Antibody Fv variants against a bacterial thioredoxin family protein

A glutamate sits near the end of a helix in the target, a bacterial thioredoxin family protein, just before the chain turns into a short loop. The binder is an antibody Fv with a heavy chain (HC) and a light chain (LC), each numbered sequentially. All structures and binding changes described here come from a computational model that evaluates predicted interfaces, and none is measured.

Target sequence: MEITIFGTGCAKCETLARNAGQAAAELGIDYTLIKVSDMQEIVSRGVMMTPAMAVDGKIMVMGRVPTVDGICDLIRKATAK

Starting design: VH: QVQLVQSGGGVVQPGRSLKLSCLASGYNFDQHAMNWVKQRPGRGLEWIGRIIAVSGTTHYNQDFKDRFTISRDKSKNTLYLQMNSLRPEDTAVYYCARLLLEVLSDWGQGTLVTVSS VL: DIQMTQSPSTLSASVGDRVTITCKASENVEHYVSWYQQKPGKAPKLLIYGADDLKTGVPSRFSGSGSGTDFTLTISSLQPDDFATYYCGQTYSKPYTFGQGTKVEVK

In silico complex, binder last:
């Protein structure tokens, strides 16, 4: 599973990355964490607000930092059959 | 290949303490939840709890939280179960298991604990 | 807590039989159900995850089905190696819970 964190290196971006890693670990999902800080790439991916998170290329949240439990729910939705 | 190698069991008297170990290899220990499961002789499986290796966050089955403590040492890739105030009903095989894809996919060989008066 | 109720408790069968074991959850667990095989003196072995996904290396005679509250493990043609105890388990919510087990024994 690929988790992408979009943001320019702010404190919220770091918190989102940490919470995403914790959530993936709670679900037992092997993951690669990718950070995207280039503004052209952020905009080209359709990210309108930072921080944002994508799971396997699908944007799951923008402009907020969910709790660990909230991210678990988002990951479950993104990986649903 | 994933391996979970267990140790630390034995025969103990009621009221004593025992610490079980589970050595993990073949995967990124930090990225997973590790679990303990109890099986009494001739009985089914009972989840004790888990620990998230990266954060140390624990979750317990209510039935065990007062006497059992789960911990880990990330530098040794080792999971622990501290069992206190042992009772005869704690006589069981104890398994460690890795959570993968929201399932207990990899299991240790089991450790027998016998509590006899 | 989510209770998993497994039936039957014991099943007598012959090699070649089609075997069906059921598991009912007391609440909706979506597809977060797994099936395990256990032989005496051994750890449980994962067979099926996500209700219907076969773990790599598990023979194709094993299959799983169901979602929500009703789940089934099927062995299409029982082999000598399949005499064992089978458990369902849910990882939808904590505490994780298991069925009481089904012993499949020789007729």
């Amino acid at each position: 599973m690929e988790i992408t964190i979009f943001g320019t290196g702010c404190a919220k971006c770091e918190t989102l990355a940490r919470n995403a890693g914790q959530a993936a670990a709670e679900l037992g999902i092997d993951y690669t964490l990718i950070k995207v800080s280039d503004m052209q790439e952020i905009v080209s991916r359709g990210v309108m607000m930072t921080p944002a998170m994508a799971v396997d290329g699908k944007i799951m949240v923008m402009g907020r930092v969910p709790t660990v439990d909230g991210i678990c729910d988002l990951i479950r939705k993104a990986t649903a059959k | 290949q994933v391996q979970l190698v267990q140790s630390g069991g034995g025969v103990v008297q009621p009221g004593r303490s025992l610490k079980l170990s589970c050595l993990a290899s073949g995967y990124n220990f930090d990225q997973h939840a590790m679990n303990w499961v109890k099986q009494r002789p001739g009985r089914g499986l009972e989840w004790i709890g888990r620990i998230i290796a990266v954060s140390g966050t624990t979750h317990y089955n209510q039935d065990f939280k007062d006497r059992f403590t789960i911990s880990r040492d990330k530098s040794k890739n080792t999971l622990y179960l501290q069992m206190n105030s042992l009772r005869p009903e704690d006589t069981a095989v104890y398994y460690c298991a890795r959570l993968l894809l929201e399932v207990l996919s990899d299991w240790g060989q089991g450790t027998l604990v016998t509590v006899s008066s | 807590d989510i209770q998993m109720t497994q039936s039957p408790s014991t099943l007598s069968a012959s090699v070649g039989d089609r075997v069906t074991i059921t598991c009912k959850a007391s609440e909706n667990v979506e597809h977060y159900v797994s099936w395990y095989q256990q032989k005496p003196g051994k750890a449980p072995k994962l067979l099926i995850y996500g209700a219907d996904d076969l773990k790599t290396g598990v023979p194709s005679r094993f299959s799983g089905s169901g979602s929500g509250t009703d789940f089934t493990l099927t062995i299409s043609s029982l082999q000598p190696d399949d005499f064992a105890t089978y458990y369902c388990g849910q990882t939808y919510s904590k505490p994780y819970t298991f069925g009481q087990g089904t012993k499949v024994e020789v007729k």

The glutamate is target E26, and the loop spans G28 to D30. Binder residues carry an HC or LC prefix, and residues without one belong to the target. Each variant is built on the reference, meaning the best design so far, and compared with it. The first reference is the starting design, which the model cannot place reliably on the target.

1. HC A33->F + HC E102->L puts hydrophobic side chains into CDR-H1 and CDR-H3, where neither original residue has assignable contacts. The pair is predicted to be deleterious. The variant also lacks a reliable placement, so contacts offer no explanation.

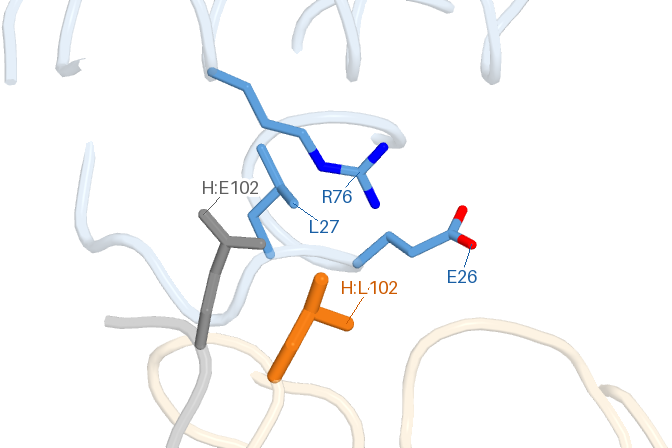
HC E102->L is shown with target E26, L27 and R76; in all close-ups the old side chain is gray, the new one orange and target residues blue. Throughout, dashed lines are the polar contacts of just the one model drawn; the text follows the consensus of the predictions, so the two can differ.

2. HC L99->S + LC Y32->Q replaces a CDR-H3 leucine and a CDR-L1 tyrosine, both without known partners, with smaller polar residues. This variant scores below the reference. Its position on the target remains uncertain, and the loss cannot be traced to either change.

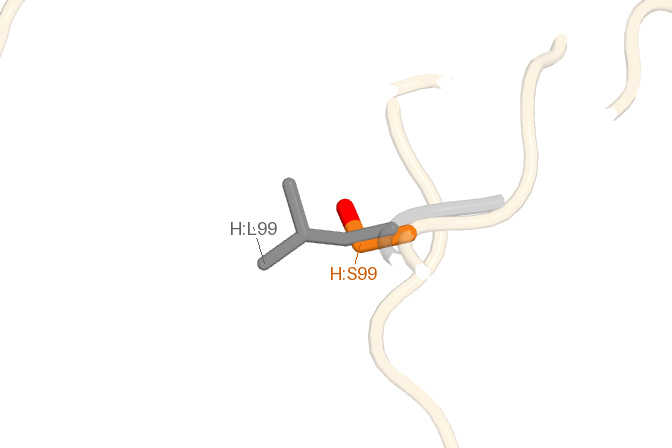
HC L99->S is shown with the old binder laid onto the new pose, and no target residue is close enough to be drawn.

3. HC L101->M + HC E102->F alters adjacent CDR-H3 residues, again with no established contacts, and removes a negative charge. The calculation disfavors the combination, and no dependable complex emerges. As in variant 1, extra hydrophobic surface in this loop is not enough to settle the binder.

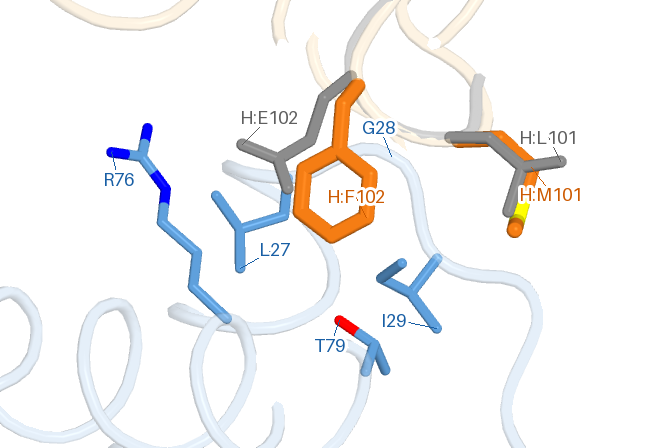
HC L101->M and HC E102->F are shown with target L27, G28, I29, R76 and T79.

4. HC Q31->R + LC K94->R places arginines in CDR-H1 and CDR-L3, at positions whose contacts are so far undefined. The pair is predicted to be beneficial and becomes the reference, now with a well-defined complex. HC R31 lies against Y31, in a target strand, and hydrogen-bonds to its backbone, while LC R94 makes no persistent contact. Arginine's long side chain and hydrogen-bond donors suit this double role, which suggests that HC R31 helps anchor the binder, although neither change is tested alone.

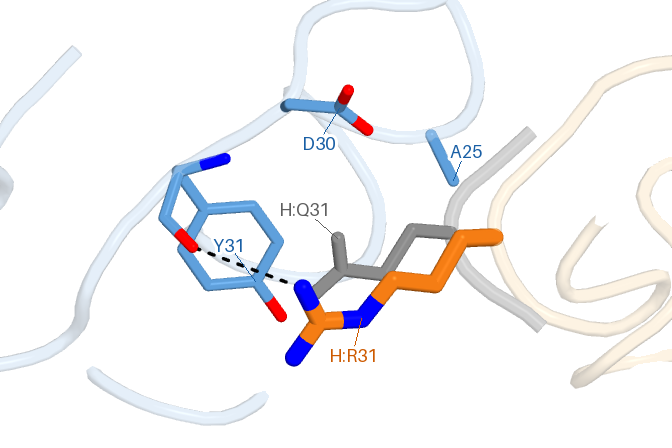
HC Q31->R is shown with target A25, D30 and Y31.

5. HC R50->Y + LC D52->P changes a charged residue in each CDR2. HC R50 forms a salt bridge with E26 and a hydrogen bond to its backbone, and LC D52 pairs with the target's C-terminal K81. The variant is expected to hurt binding severely, and its placement becomes unreliable. Tyrosine may be too bulky beside E26, and proline may distort CDR-L2 as well as removing its charge.

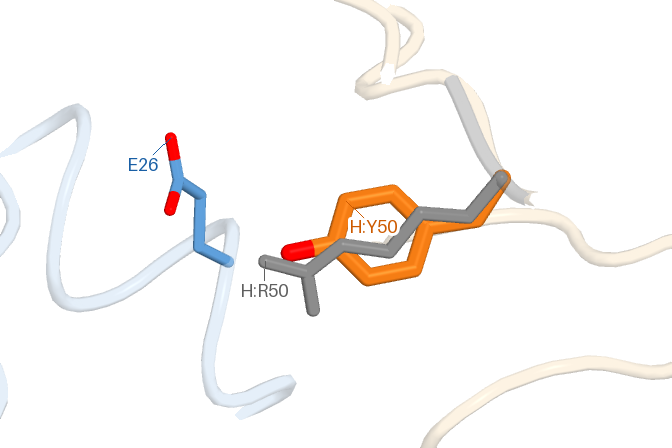
HC R50->Y is shown with target E26.

6. HC R31->L + LC Y92->I alters the arginine that contacts target Y31 and a CDR-L3 tyrosine whose backbone hydrogen-bonds to R76. It scores below the reference, and the model no longer settles on a binding mode. Leucine has no side-chain donor for the Y31 backbone, consistent with an anchoring role for HC R31. The branched isoleucine could also shift the CDR-L3 backbone.

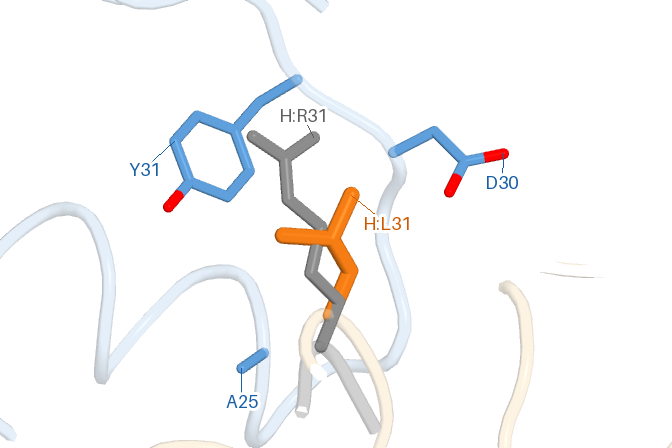
HC R31->L is shown with target A25, D30 and Y31.

7. The next variant is HC I52->K + HC E102->S. HC I52 rests on Q22 and E26 in the target helix. HC E102 makes a main-chain hydrogen bond with L27, lies against L27 and R76, and forms a salt bridge with R76. The calculation strongly disfavors the variant and leaves its orientation unresolved. Serine lacks both the reach and the charge to engage R76, and lysine may fit the helix surface less well than a compact hydrophobic residue.

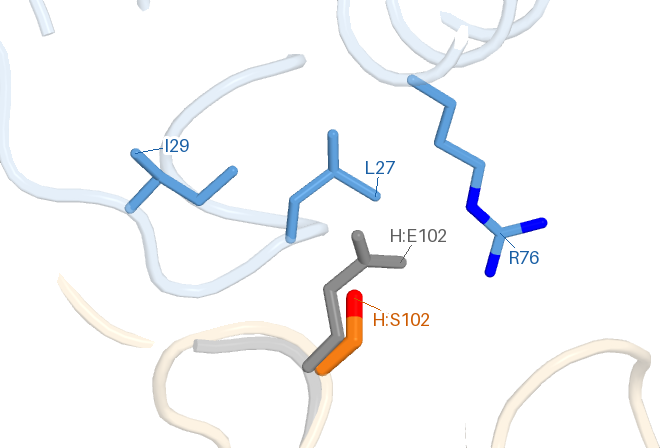
HC E102->S is shown with target L27, I29 and R76, with the variant laid onto the earlier design's pose.

8. HC L99->Y + HC E102->I changes the leucine that packs against L27 and the glutamate that engages L27 and R76. The predicted effect is strongly deleterious, and no trustworthy complex remains. Isoleucine cannot pair with the charge of R76, and an aromatic ring at HC 99 may crowd the end of the helix.

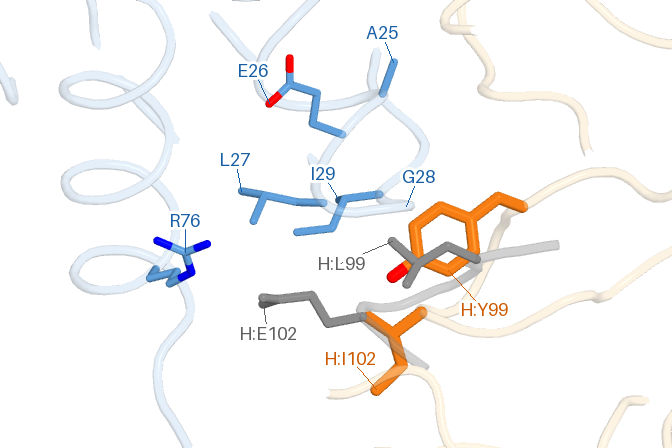
HC L99->Y and HC E102->I are shown with target A25, E26, L27, G28, I29 and R76.

9. LC Y32->R + LC D52->E replaces the tyrosine lying against R76 and lengthens the aspartate paired with K81. The variant scores far below the reference and cannot be positioned with confidence. An arginine at LC 32 would exchange aromatic packing for a like charge next to R76, a plausible penalty. Glutamate keeps the charge at LC 52 but may alter its geometry.

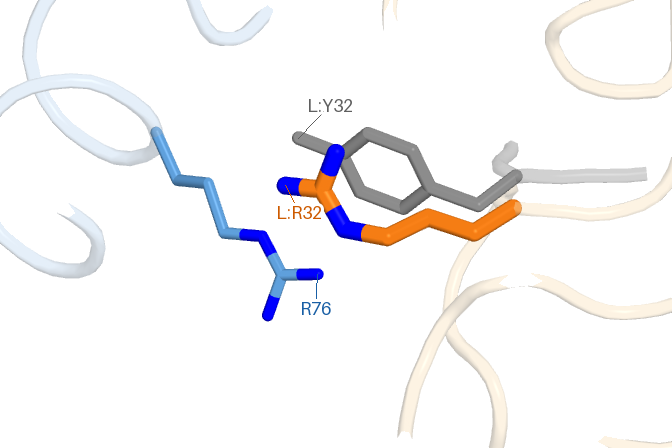
LC Y32->R is shown with target R76.

10. HC L100->H + HC L101->N makes two CDR-H3 leucines polar. HC L100 only grazes L27 and G28, and HC L101 shares a main-chain hydrogen bond with G28. The pair is expected to help greatly and is carried forward as the reference. HC H100 hydrogen-bonds to D30, and HC N101 keeps the G28 bond. Polar residues probably suit this loop, with its exposed backbone and aspartate, better than leucines that find little to pack against.

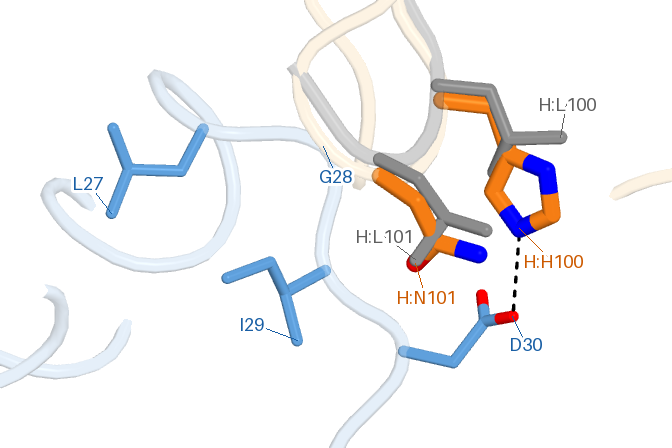
HC L100->H and HC L101->N are shown with target L27, G28, I29 and D30.

11. HC I52->V + HC H100->G shortens the residue resting on Q22 and E26 and removes the side chain bonded to D30. The variant is predicted to be neutral, so the reference is kept. HC V52 packs against A25 and E26, HC G100 just brushes L27 and G28, and HC H32 gains contact with G28. The D30 bond therefore appears dispensable. The gain in variant 10 may owe more to HC N101 or to removing the leucines, unless the new contacts here mask a loss.

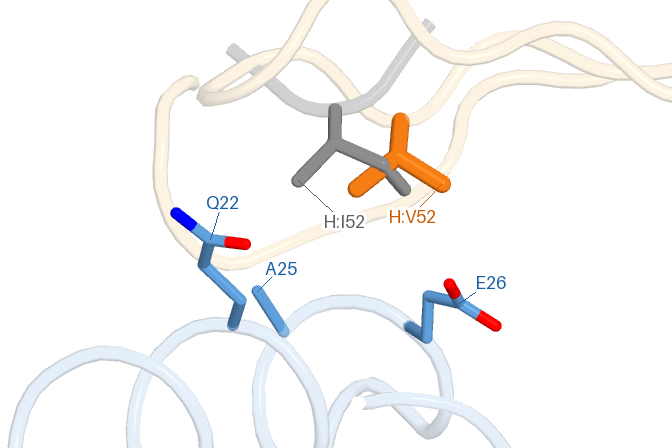
HC I52->V is shown with target Q22, A25 and E26.

12. HC L99->F + LC R94->K enlarges the leucine against L27 and restores lysine where the arginine lightly touches E26. The calculation disfavors this pair. HC F99 reaches both E26 and L27, but LC K94 has no lasting partner. Packing is also lost between HC I52 and Q22 and between HC E102 and R76. The ring may push neighboring residues out of position, in line with variant 8, though the lysine could contribute too.

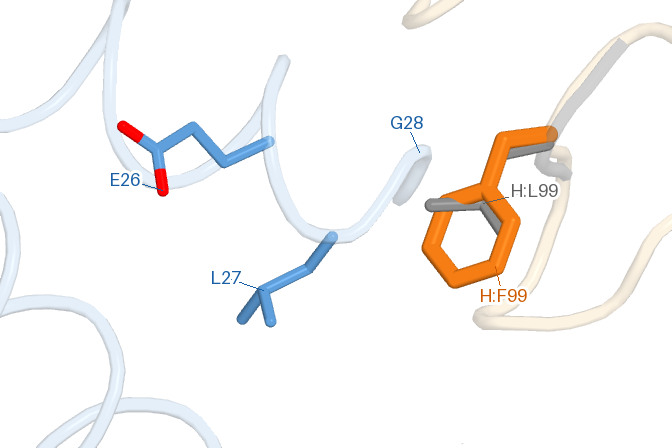
HC L99->F is shown with target E26, L27 and G28.

13. HC E102->Y + LC D53->E changes the glutamate that engages L27 and R76, together with a CDR-L2 aspartate that has no stable contact in this reference. The variant scores far below the reference. HC Y102 keeps the main-chain bond to L27, packs against L27 and I29, and hydrogen-bonds to T79, while LC E53 forms a salt bridge with K81. These gains do not appear to offset the lost R76 salt bridge, although LC E53 may carry a cost of its own.

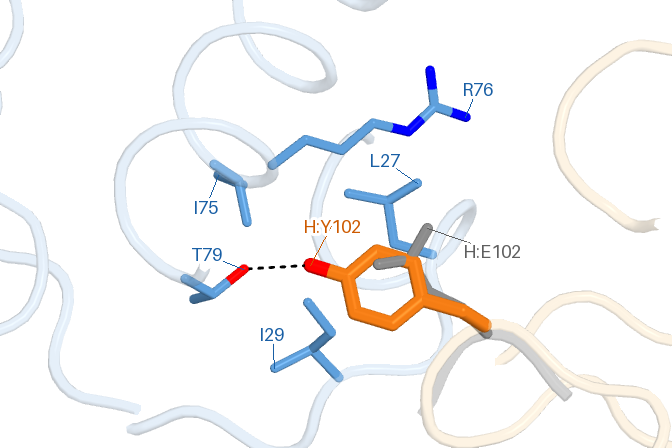
HC E102->Y is shown with target L27, I29, I75, R76 and T79.

14. LC D53->E + LC Y92->G lengthens the same unpaired aspartate and removes the side chain of the tyrosine whose backbone bonds to R76. A large deleterious effect is predicted. LC E53 again reaches K81, but LC G92 makes only marginal contact with R76, and HC I52 loses its packing on Q22. Since isoleucine at LC 92 also accompanies a loss, the tyrosine may hold the CDR-L3 backbone in place. The shared LC E53 remains an alternative explanation for this result and the previous one.

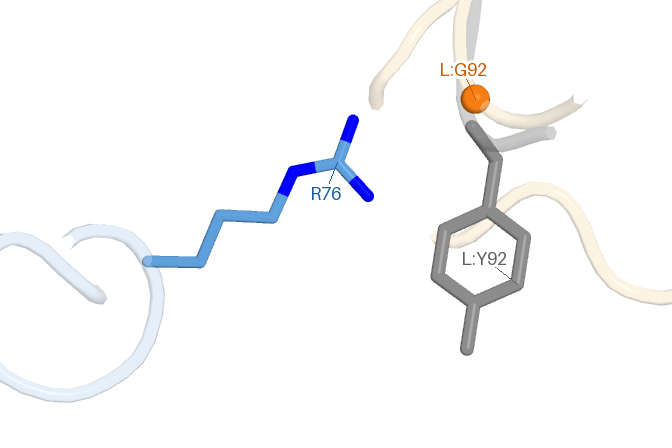
LC Y92->G is shown with target R76.

15. HC N101->D + LC D52->E adds a charge at the residue whose main chain bonds to G28. It also lengthens LC D52, which has no persistent partner in this reference. These changes are expected to hurt substantially, and the binding mode becomes uncertain. A carboxylate at HC 101 could be repelled by nearby D30. However, LC E52 is also present in variant 9 and may share responsibility.

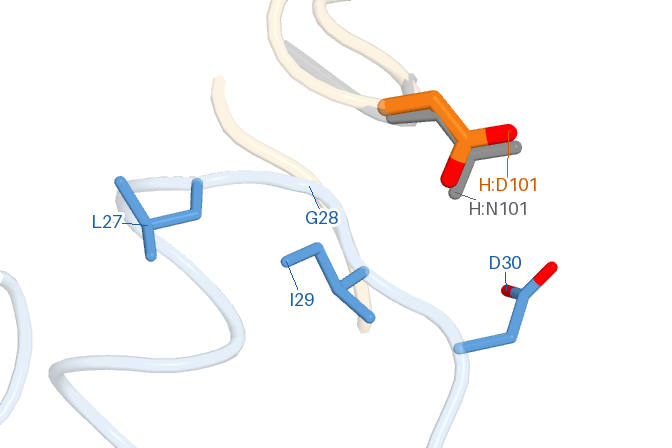
HC N101->D is shown with target L27, G28, I29 and D30, with the variant laid onto the earlier design's pose.

16. HC R50->H + HC L99->M replaces the arginine that forms a salt bridge and a hydrogen bond with E26, and the leucine that packs against L27. The calculation strongly favors this variant, which becomes the reference. HC H50 packs against E26, and HC M99 maintains the L27 contact. HC H32 now lies against G28 and HC A33 against E26. HC S55 trades its hydrogen bond to Q22 for packing, HC I52 leaves Q22, and HC H100 loses its bond to D30. A compact histidine and a flexible methionine may let the helix end sit more snugly against the heavy chain, where tyrosine or phenylalanine would crowd it. The individual contributions are not separated.

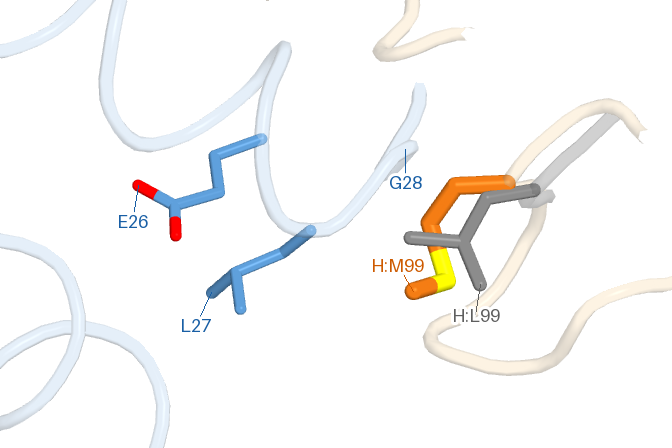
HC L99->M is shown with target E26, L27 and G28.

17. HC H100->Y + LC D53->I changes a histidine that now only skims L27, G28 and D30, and an aspartate that now forms a salt bridge with K81. The variant scores below the reference. HC Y100 makes only glancing contact with G28 and D30, and LC I53 scarcely reaches K81. The likely cost is the lost charge pair, with no new packing from the larger ring to compensate.

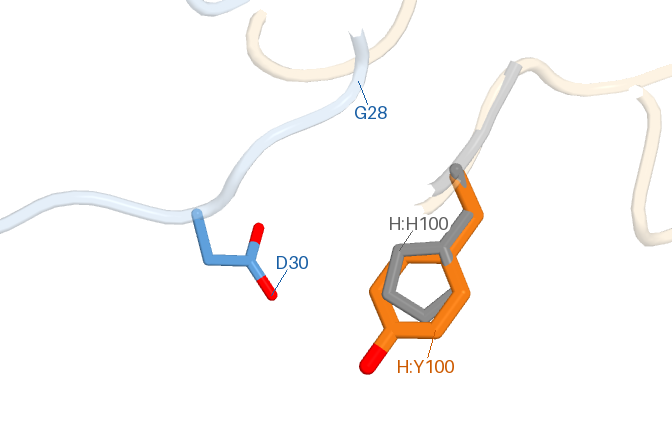
HC H100->Y is shown with target G28 and D30.

Variant 16 is the best design overall. It carries HC Q31->R + HC R50->H + HC L99->M + HC L100->H + HC L101->N + LC K94->R, scores far above the starting design, and has a confidently predicted interface.

Final design: VH: QVQLVQSGGGVVQPGRSLKLSCLASGYNFDRHAMNWVKQRPGRGLEWIGHIIAVSGTTHYNQDFKDRFTISRDKSKNTLYLQMNSLRPEDTAVYYCARMHNEVLSDWGQGTLVTVSS VL: DIQMTQSPSTLSASVGDRVTITCKASENVEHYVSWYQQKPGKAPKLLIYGADDLKTGVPSRFSGSGSGTDFTLTISSLQPDDFATYYCGQTYSRPYTFGQGTKVEVK

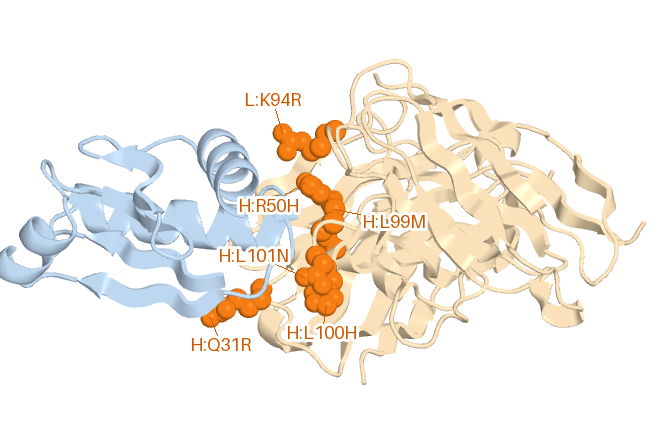
The whole final complex is shown with the target in pale blue, the binder in pale orange and the side chains that differ from the start as orange spheres.

For this target, the predictions favor a heavy chain that fits closely around the helix end and the following loop. E26 is packed by compact side chains at HC A33, H50 and I52, and in the final model its charge is met by LC R94, which also pairs with D69. L27 is best served by a flexible, nonaromatic hydrophobic residue such as HC M99. Main-chain hydrogen bonds link HC A33, E102 and N101 to A25, L27 and G28, respectively. A neutral polar residue is preferred at HC 101 and an arginine at HC 31, against target Y31, while HC 100 seems to need no specific contact.

On the basic side of the site, the predictions favor HC E102 as the charge partner of R76, with LC Y32 packing against that arginine and the backbones of LC T91 and Y92 bonding to it. Aspartates at LC 52 and 53 pair with K81. The calculations argue against replacing HC E102 or either light-chain tyrosine, placing aromatics at HC 99 or tyrosine at HC 50, adding an acid at HC 101, and altering the CDR-L2 aspartates, even to glutamate. Because every variant combines two changes, these preferences are inferred from patterns across variants.